The target is an Hpt domain-containing protein from Enterobacteriaceae, a helical protein whose sequence here may be one domain of a longer chain. Hpt domains are best known for relaying phosphate groups in bacterial signaling. The binder is a nanobody, a single antibody domain that reaches its target mainly through loops called CDRs. Numbering runs sequentially along each chain, so it will not match standard antibody schemes.

Everything here is computed, not measured: structures come from a prediction model, and each shift in binding reflects how that model scores the variant's interface.

Target sequence: GLDEAVAAMALNIAHNDRDALRRAAHKLRGEAVTLGFIRLSEVLQQLESQAVSLNQTGLSVLHGELIEEARRSAQMLRRRAQE

Starting binder sequence: EVQLVESGGGLVQPGGSLRLSCAASGRTSSLKSMAWFRQAPGQEREFVAGIRLSFGGTLYADSVRGRFTNSRDNSKNTLYLQMNSLRAEDTAVYYCAAKDNDSLNFFDSPSSYAYWGQGTLVTVSS

How does the starting design sit? Two binder loops share the work. In CDR2, R52 forms a salt bridge with target E65 and a hydrogen bond with target Q46, while F55 spreads over target R39, E42, V43, E65 and E69. Nearby, the backbone of G57 hydrogen-bonds to E65, and L59 rests on T57. In CDR3, L104 lies against target G58, V61 and L62, N105 reaches L54 and the backbone of N55, F107 meets V61, and D108 meets T57. This design is the first reference. Each variant below is compared with the reference of the moment, and replaces it only if predicted to bind better.

## R52Y

Which direction does binding move with R52Y? The edit swaps a long, positively charged CDR2 side chain for an aromatic, uncharged one. In the reference, R52 pairs with target E65 and hydrogen-bonds to target Q46.

Result: Downward, and by a large predicted margin. The model finds no reliable placement for Y52. Tyrosine cannot replace the positive charge facing E65, which probably accounts for much of the loss. The reference keeps R52.

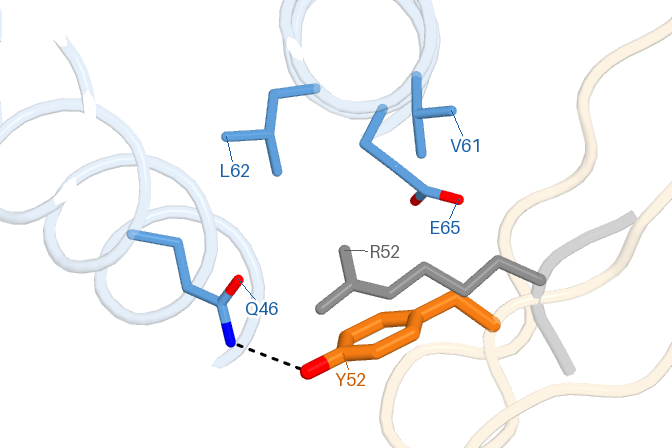
Close-up of R52Y, old side chain gray and new one orange, with target residues Q46, V61, L62 and E65 in blue. Throughout, dashed lines are the polar contacts of just the one model drawn; only those that persist from model to model count as bonds in the text.

## G57H

Say we engineer G57H into the binder. Gain, loss, or no real change in binding? G57, also in CDR2, has no side chain to offer; its backbone hydrogen-bonds to target E65.

Result: Gain, a plain one by prediction. H57 gives up that backbone bond but now packs against target G64 and E65. L59 also picks up V61, while R52 and F55 each lose some packing. A likely reason is that histidine adds contact surface where glycine has none. G57H is carried forward into the new reference.

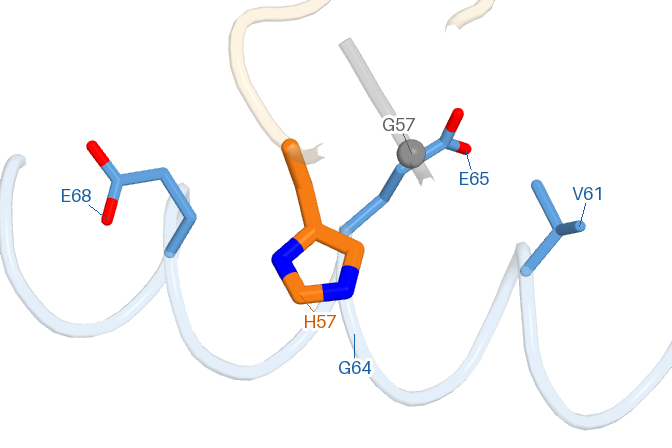
Close-up of G57H with target residues V61, G64, E65 and E68.

## L104A

Would you expect L104A to help this binder engage the target? The edit trims a bulky greasy side chain in CDR3 to a single methyl group. In the reference, L104 packs on target V61 and L62.

Result: Yes, it should help; the predicted improvement is plain. A104 still touches V61 and L62 and adds G58. Elsewhere, R52 gains packing on V61, F55 regains R39, and the side chain of N105 hydrogen-bonds to the backbone of S53. The smaller residue may simply let the surrounding loops settle closer. L104A joins G57H in the reference.

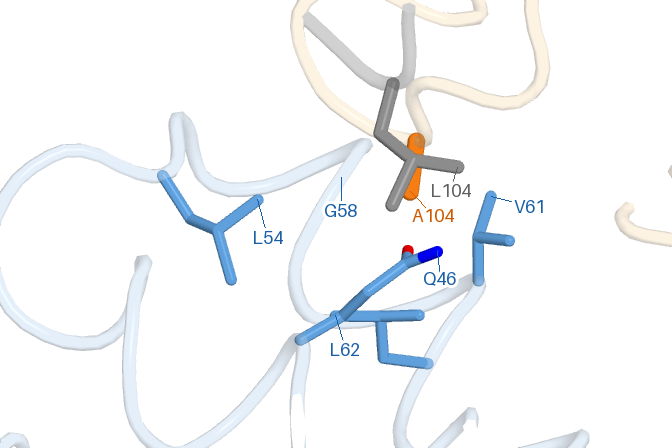
Close-up of L104A with target residues Q46, L54, G58, V61 and L62.

## S103D

Were the binder to carry S103D, how would it fare against the target relative to the reference? S103 sits in CDR3 beside A104 and makes no lasting contact with the target. The edit gives it a negative charge.

Result: Likely on par with the reference. D103 only grazes target Q50, so the new charge finds little to work with, which fits the flat prediction. The reference stays as it is, with S103.

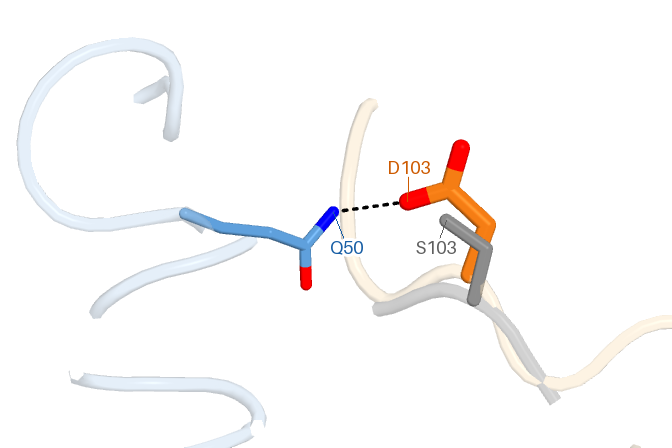
Close-up of S103D with target residue Q50.

## F55I

Which direction does binding move with F55I? F55 is the broad aromatic contact of CDR2, lying across target R39, V43, E65 and E69. Isoleucine is also hydrophobic, but smaller and without a ring.

Result: Downward, with a large predicted loss. I55 keeps V43 and E65, and its backbone gains a hydrogen bond to R39, but its packing on R39 and E69 is gone. H57 shifts too, trading G64 for E68. The smaller side chain probably cannot cover the same stretch of surface. F55 remains.

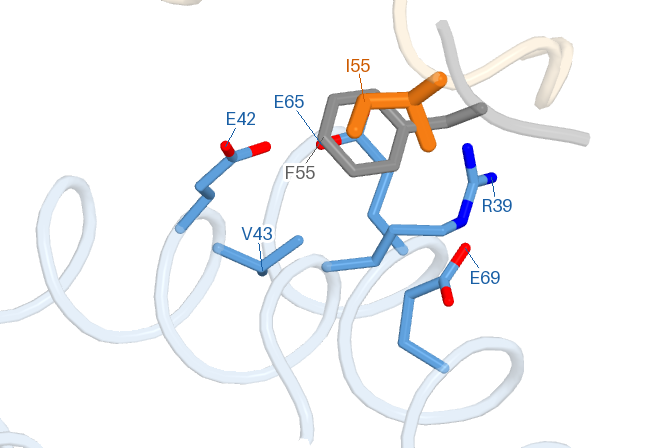
Close-up of F55I with target residues R39, E42, V43, E65 and E69.

## N105Y

Say we engineer N105Y into the binder. Gain, loss, or no real change in binding? In CDR3, the N105 side chain hydrogen-bonds to the backbone of target S53 and N55, and it packs on L54.

Result: Loss, and a large one by prediction. Y105 packs on Q50, S53 and L54 and hydrogen-bonds to S53, yet the bonds to the target's backbone disappear. Neighboring F106 also lets go of N55. Tyrosine's bulk likely disturbs a spot that a small polar side chain fits. N105 stays in the reference.

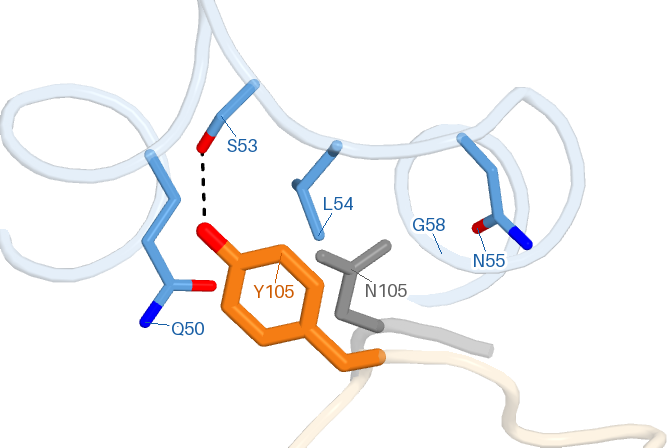
Close-up of N105Y with target residues Q50, S53, L54, N55 and G58.

## F107Y

Would you expect F107Y to help this binder engage the target? F107, in CDR3, packs on target V61. The edit keeps the ring and adds a hydroxyl group.

Result: No, it should hinder engagement, with a large predicted drop. Y107 still packs on V61, so the contacts do not explain the result. One guess is that the added polar group sits poorly near a greasy valine. The reference keeps F107.

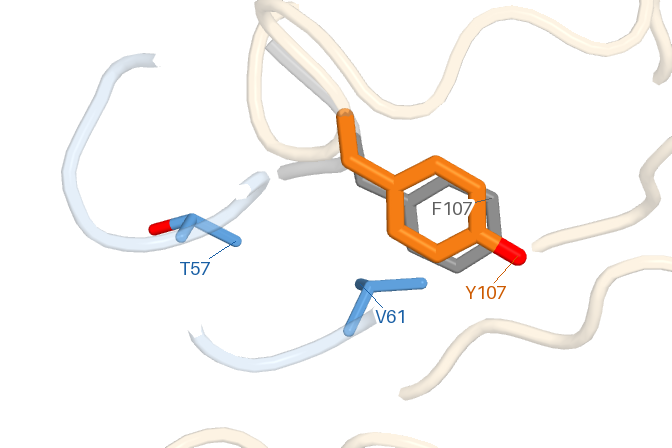
Close-up of F107Y with target residues T57 and V61.

## F106K with F107I

Were the binder to carry F106K and F107I together, how would it fare against the target relative to the reference? F106 packs on target N55 and hydrogen-bonds to it through its backbone; F107 packs on target V61. The pair puts a charge at one position and a smaller hydrophobic side chain at the other.

Result: Likely worse than the reference, by a wide margin. The model settles on no dependable pose, so there are no new contacts to read. Replacing a greasy ring with a charged chain is a plausible cause, but this variant cannot separate the two edits. Neither is kept.

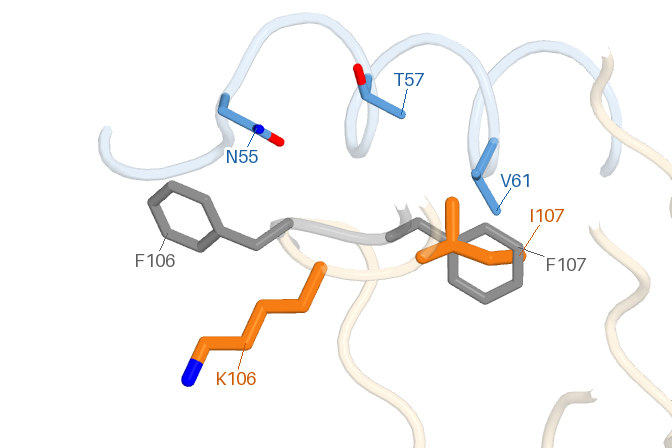
F106K and F107I, laid onto the earlier design's pose, with target residues N55, T57 and V61.

## R52T with S54K

Which direction does binding move with R52T and S54K combined? R52 hydrogen-bonds to target Q46, packs on V61 and forms the salt bridge with E65. S54, two positions along in CDR2, makes only slight contact with target R39.

Result: Downward, far below the reference by prediction, again without a trustworthy pose. Threonine is short and uncharged, so the pairing with E65 is lost, and K54 brings a positive charge near the like-charged R39. Either could contribute, and their shares are unknown. R52 and S54 both stay.

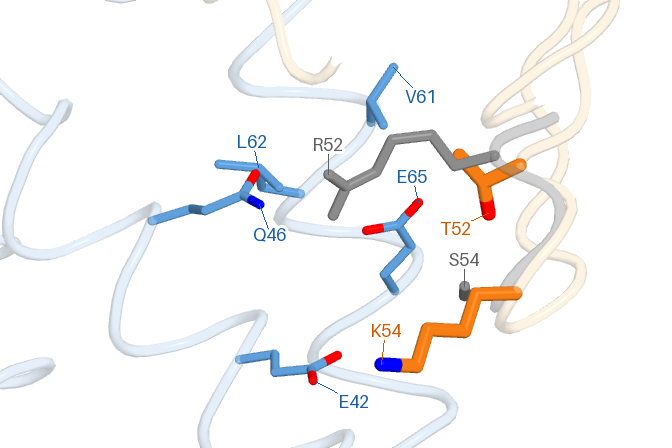
R52T and S54K, laid onto the earlier design's pose, with target residues E42, Q46, V61, L62 and E65.

## H57L with D108A

Say we engineer H57L and D108A into the binder. Gain, loss, or no real change in binding? H57 packs on target G64 and E65, while D108, in CDR3, packs on target T57 and hydrogen-bonds to it.

Result: Loss, predicted to be large. L57 keeps G64 but drops E65; A108 still touches T57 but can no longer hydrogen-bond through its side chain. The backbone bond from F106 to N55 goes as well. Losing polar groups on both loops is a reasonable explanation, though the blame cannot be divided. The reference retains H57 and D108.

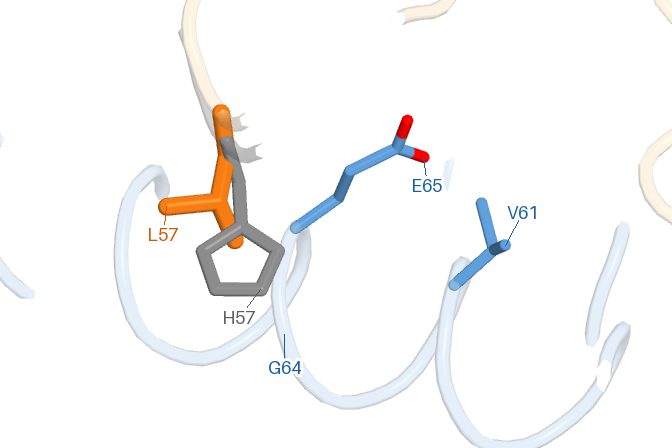
Close-up of H57L with target residues V61, G64 and E65.

## A104Q

Would you expect A104Q to help this binder engage the target? A104 packs on target G58, V61 and L62. Glutamine is longer and polar.

Result: No, it should hinder engagement, and severely by prediction. No confident placement emerges for Q104. A long polar side chain probably fits badly where a small nonpolar one nestles against V61 and L62. A104 is retained.

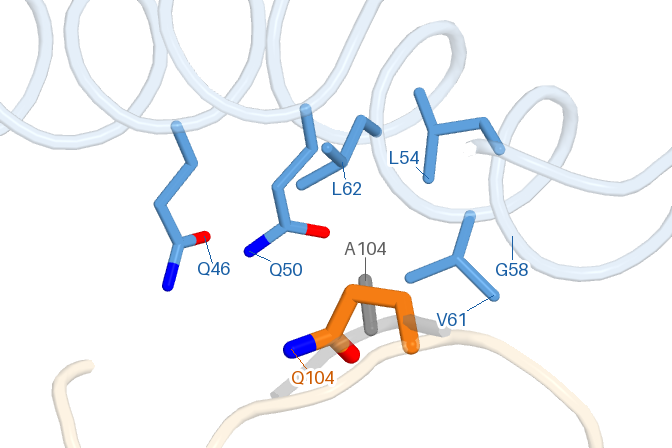
Close-up of A104Q with target residues Q46, Q50, L54, G58, V61 and L62.

## F107Q

Were the binder to carry F107Q, how would it fare against the target relative to the reference? The edit replaces the ring that packs on target V61 with a polar, uncharged chain.

Result: Likely worse than the reference, by a large margin. Q107 makes only faint contact with V61, and the whole pose shifts: F55 loses E69, and F106 loses N55. Glutamine's polarity makes it a weak partner for valine, a probable factor here. F107 holds its place.

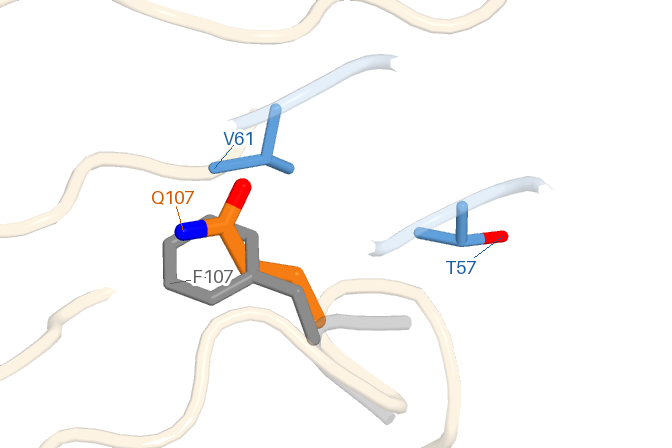
Close-up of F107Q with target residues T57 and V61.

## F107W

Which direction does binding move with F107W? This edit keeps position 107 aromatic but enlarges it. The reference residue, F107, packs on target V61.

Result: Downward, with another large predicted loss. W107 still packs on V61 and even hydrogen-bonds to the backbone of T57. H57 gains hydrogen bonds to E65 and E69, and R52 packs on E65 instead of V61. Against that, F55 gives up V43 and E65. The extra bulk may push the CDR2 contacts out of register. The reference is unchanged.

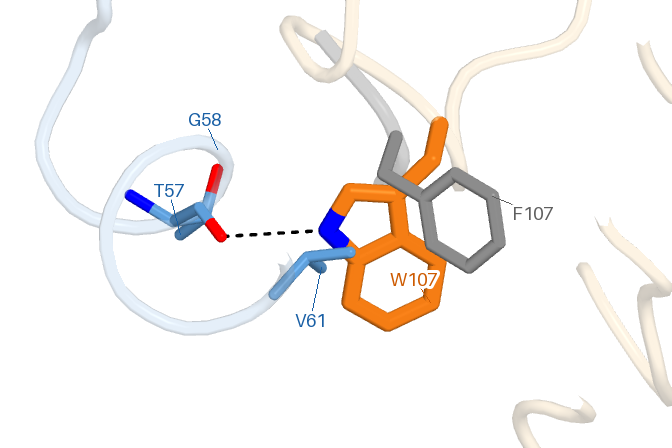
Close-up of F107W with target residues T57, G58 and V61.

## S103D with F107I

Say we engineer S103D and F107I into the binder. Gain, loss, or no real change in binding? S103 has no lasting target contact, and F107 packs on target V61. Both edits have appeared before, but not together.

Result: Gain, a plain one by prediction. D103 still has no steady contact, and I107 only lightly touches T57 and V61. N105 now packs on N55 and bonds to it through its backbone, though it loses its bond to the S53 backbone; A104 loses L62, and F106 its backbone bond to N55. This mixed exchange does not clearly explain the gain. S103D alone was flat, which hints that the smaller I107 matters, but F107I is never tested alone. Both edits enter the reference.

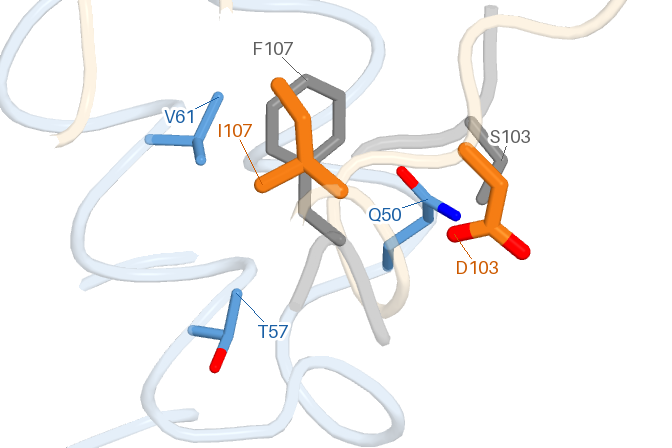
Close-up of F107I and S103D with target residues Q50, T57 and V61.

## R52W

Would you expect R52W to help this binder engage the target? R52 still hydrogen-bonds to target Q46, packs on V61 and forms the salt bridge with E65. Tryptophan offers a large aromatic surface but no charge.

Result: No, it should hinder engagement, with a large predicted loss. The model gives no reliable pose for W52. As with tyrosine, aromatic surface seems unable to make up for the missing positive charge. R52 stays.

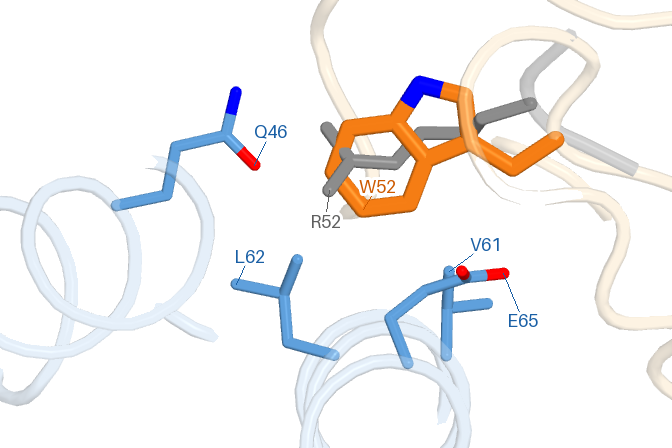
Close-up of R52W with target residues Q46, V61, L62 and E65.

## K99M with N101S

Were the binder to carry K99M and N101S, how would it fare against the target relative to the reference? Both residues lie early in CDR3, and neither makes a steady contact with the target.

Result: Likely worse than the reference, and by a wide margin. No dependable pose appears, and lost contacts cannot explain it, since there were none to lose. The edits may unsettle the loop itself, but that is a guess, and the two are not separated. Both are left out.

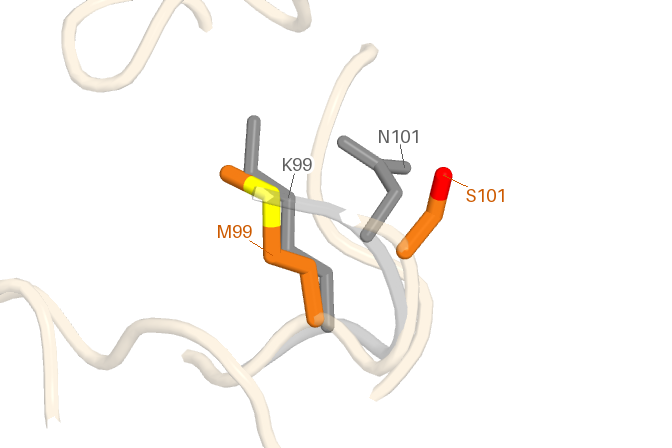
K99M and N101S, laid onto the earlier design's pose, with no target residue close enough to be drawn.

## Which design comes out on top?

The best design carries G57H, L104A, S103D and F107I, and is predicted to bind far better than the starting one. The model is confident in its interface, though whether it truly binds remains unknown.

Final binder sequence: EVQLVESGGGLVQPGGSLRLSCAASGRTSSLKSMAWFRQAPGQEREFVAGIRLSFGHTLYADSVRGRFTNSRDNSKNTLYLQMNSLRAEDTAVYYCAAKDNDDANFIDSPSSYAYWGQGTLVTVSS

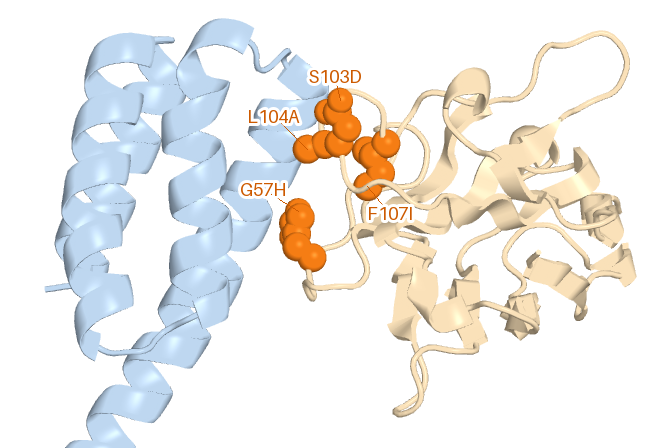
The whole final complex, target pale blue and binder pale orange, with the side chains that differ from the start shown as orange spheres.

## What does this target want from a binder?

The predictions favor a positive charge at binder position 52, facing target E65 and close enough to Q46 for a hydrogen bond. Tyrosine and tryptophan both fail there in the model, as does threonine when paired with S54K. Position 55 favors a broad aromatic side chain across R39, V43, E65 and E69; isoleucine falls short. At 57, histidine is favored over glycine, packing on G64 and E65. Leucine looks poor there, but was tried only alongside D108A.

In CDR3, position 104 favors something small and nonpolar against G58 and V61: alanine improves on leucine, and glutamine does badly. Position 105 favors asparagine, whose compact polar side chain reaches the target's backbone around N55; tyrosine is too disruptive. Position 107 tolerates little: tyrosine, tryptophan and glutamine all score far below phenylalanine, while isoleucine appears in the best design but has not been isolated from S103D. Aspartate at 108 looks worth keeping for its hydrogen bond to T57, with the same doubt from its paired test.

What the predictions advise against is removing the charge at 52, adding bulk at 104 or 105, or placing a polar side chain at 107. They also suggest caution with K99 and N101, because residues that never touch the target may still matter to the loop that does.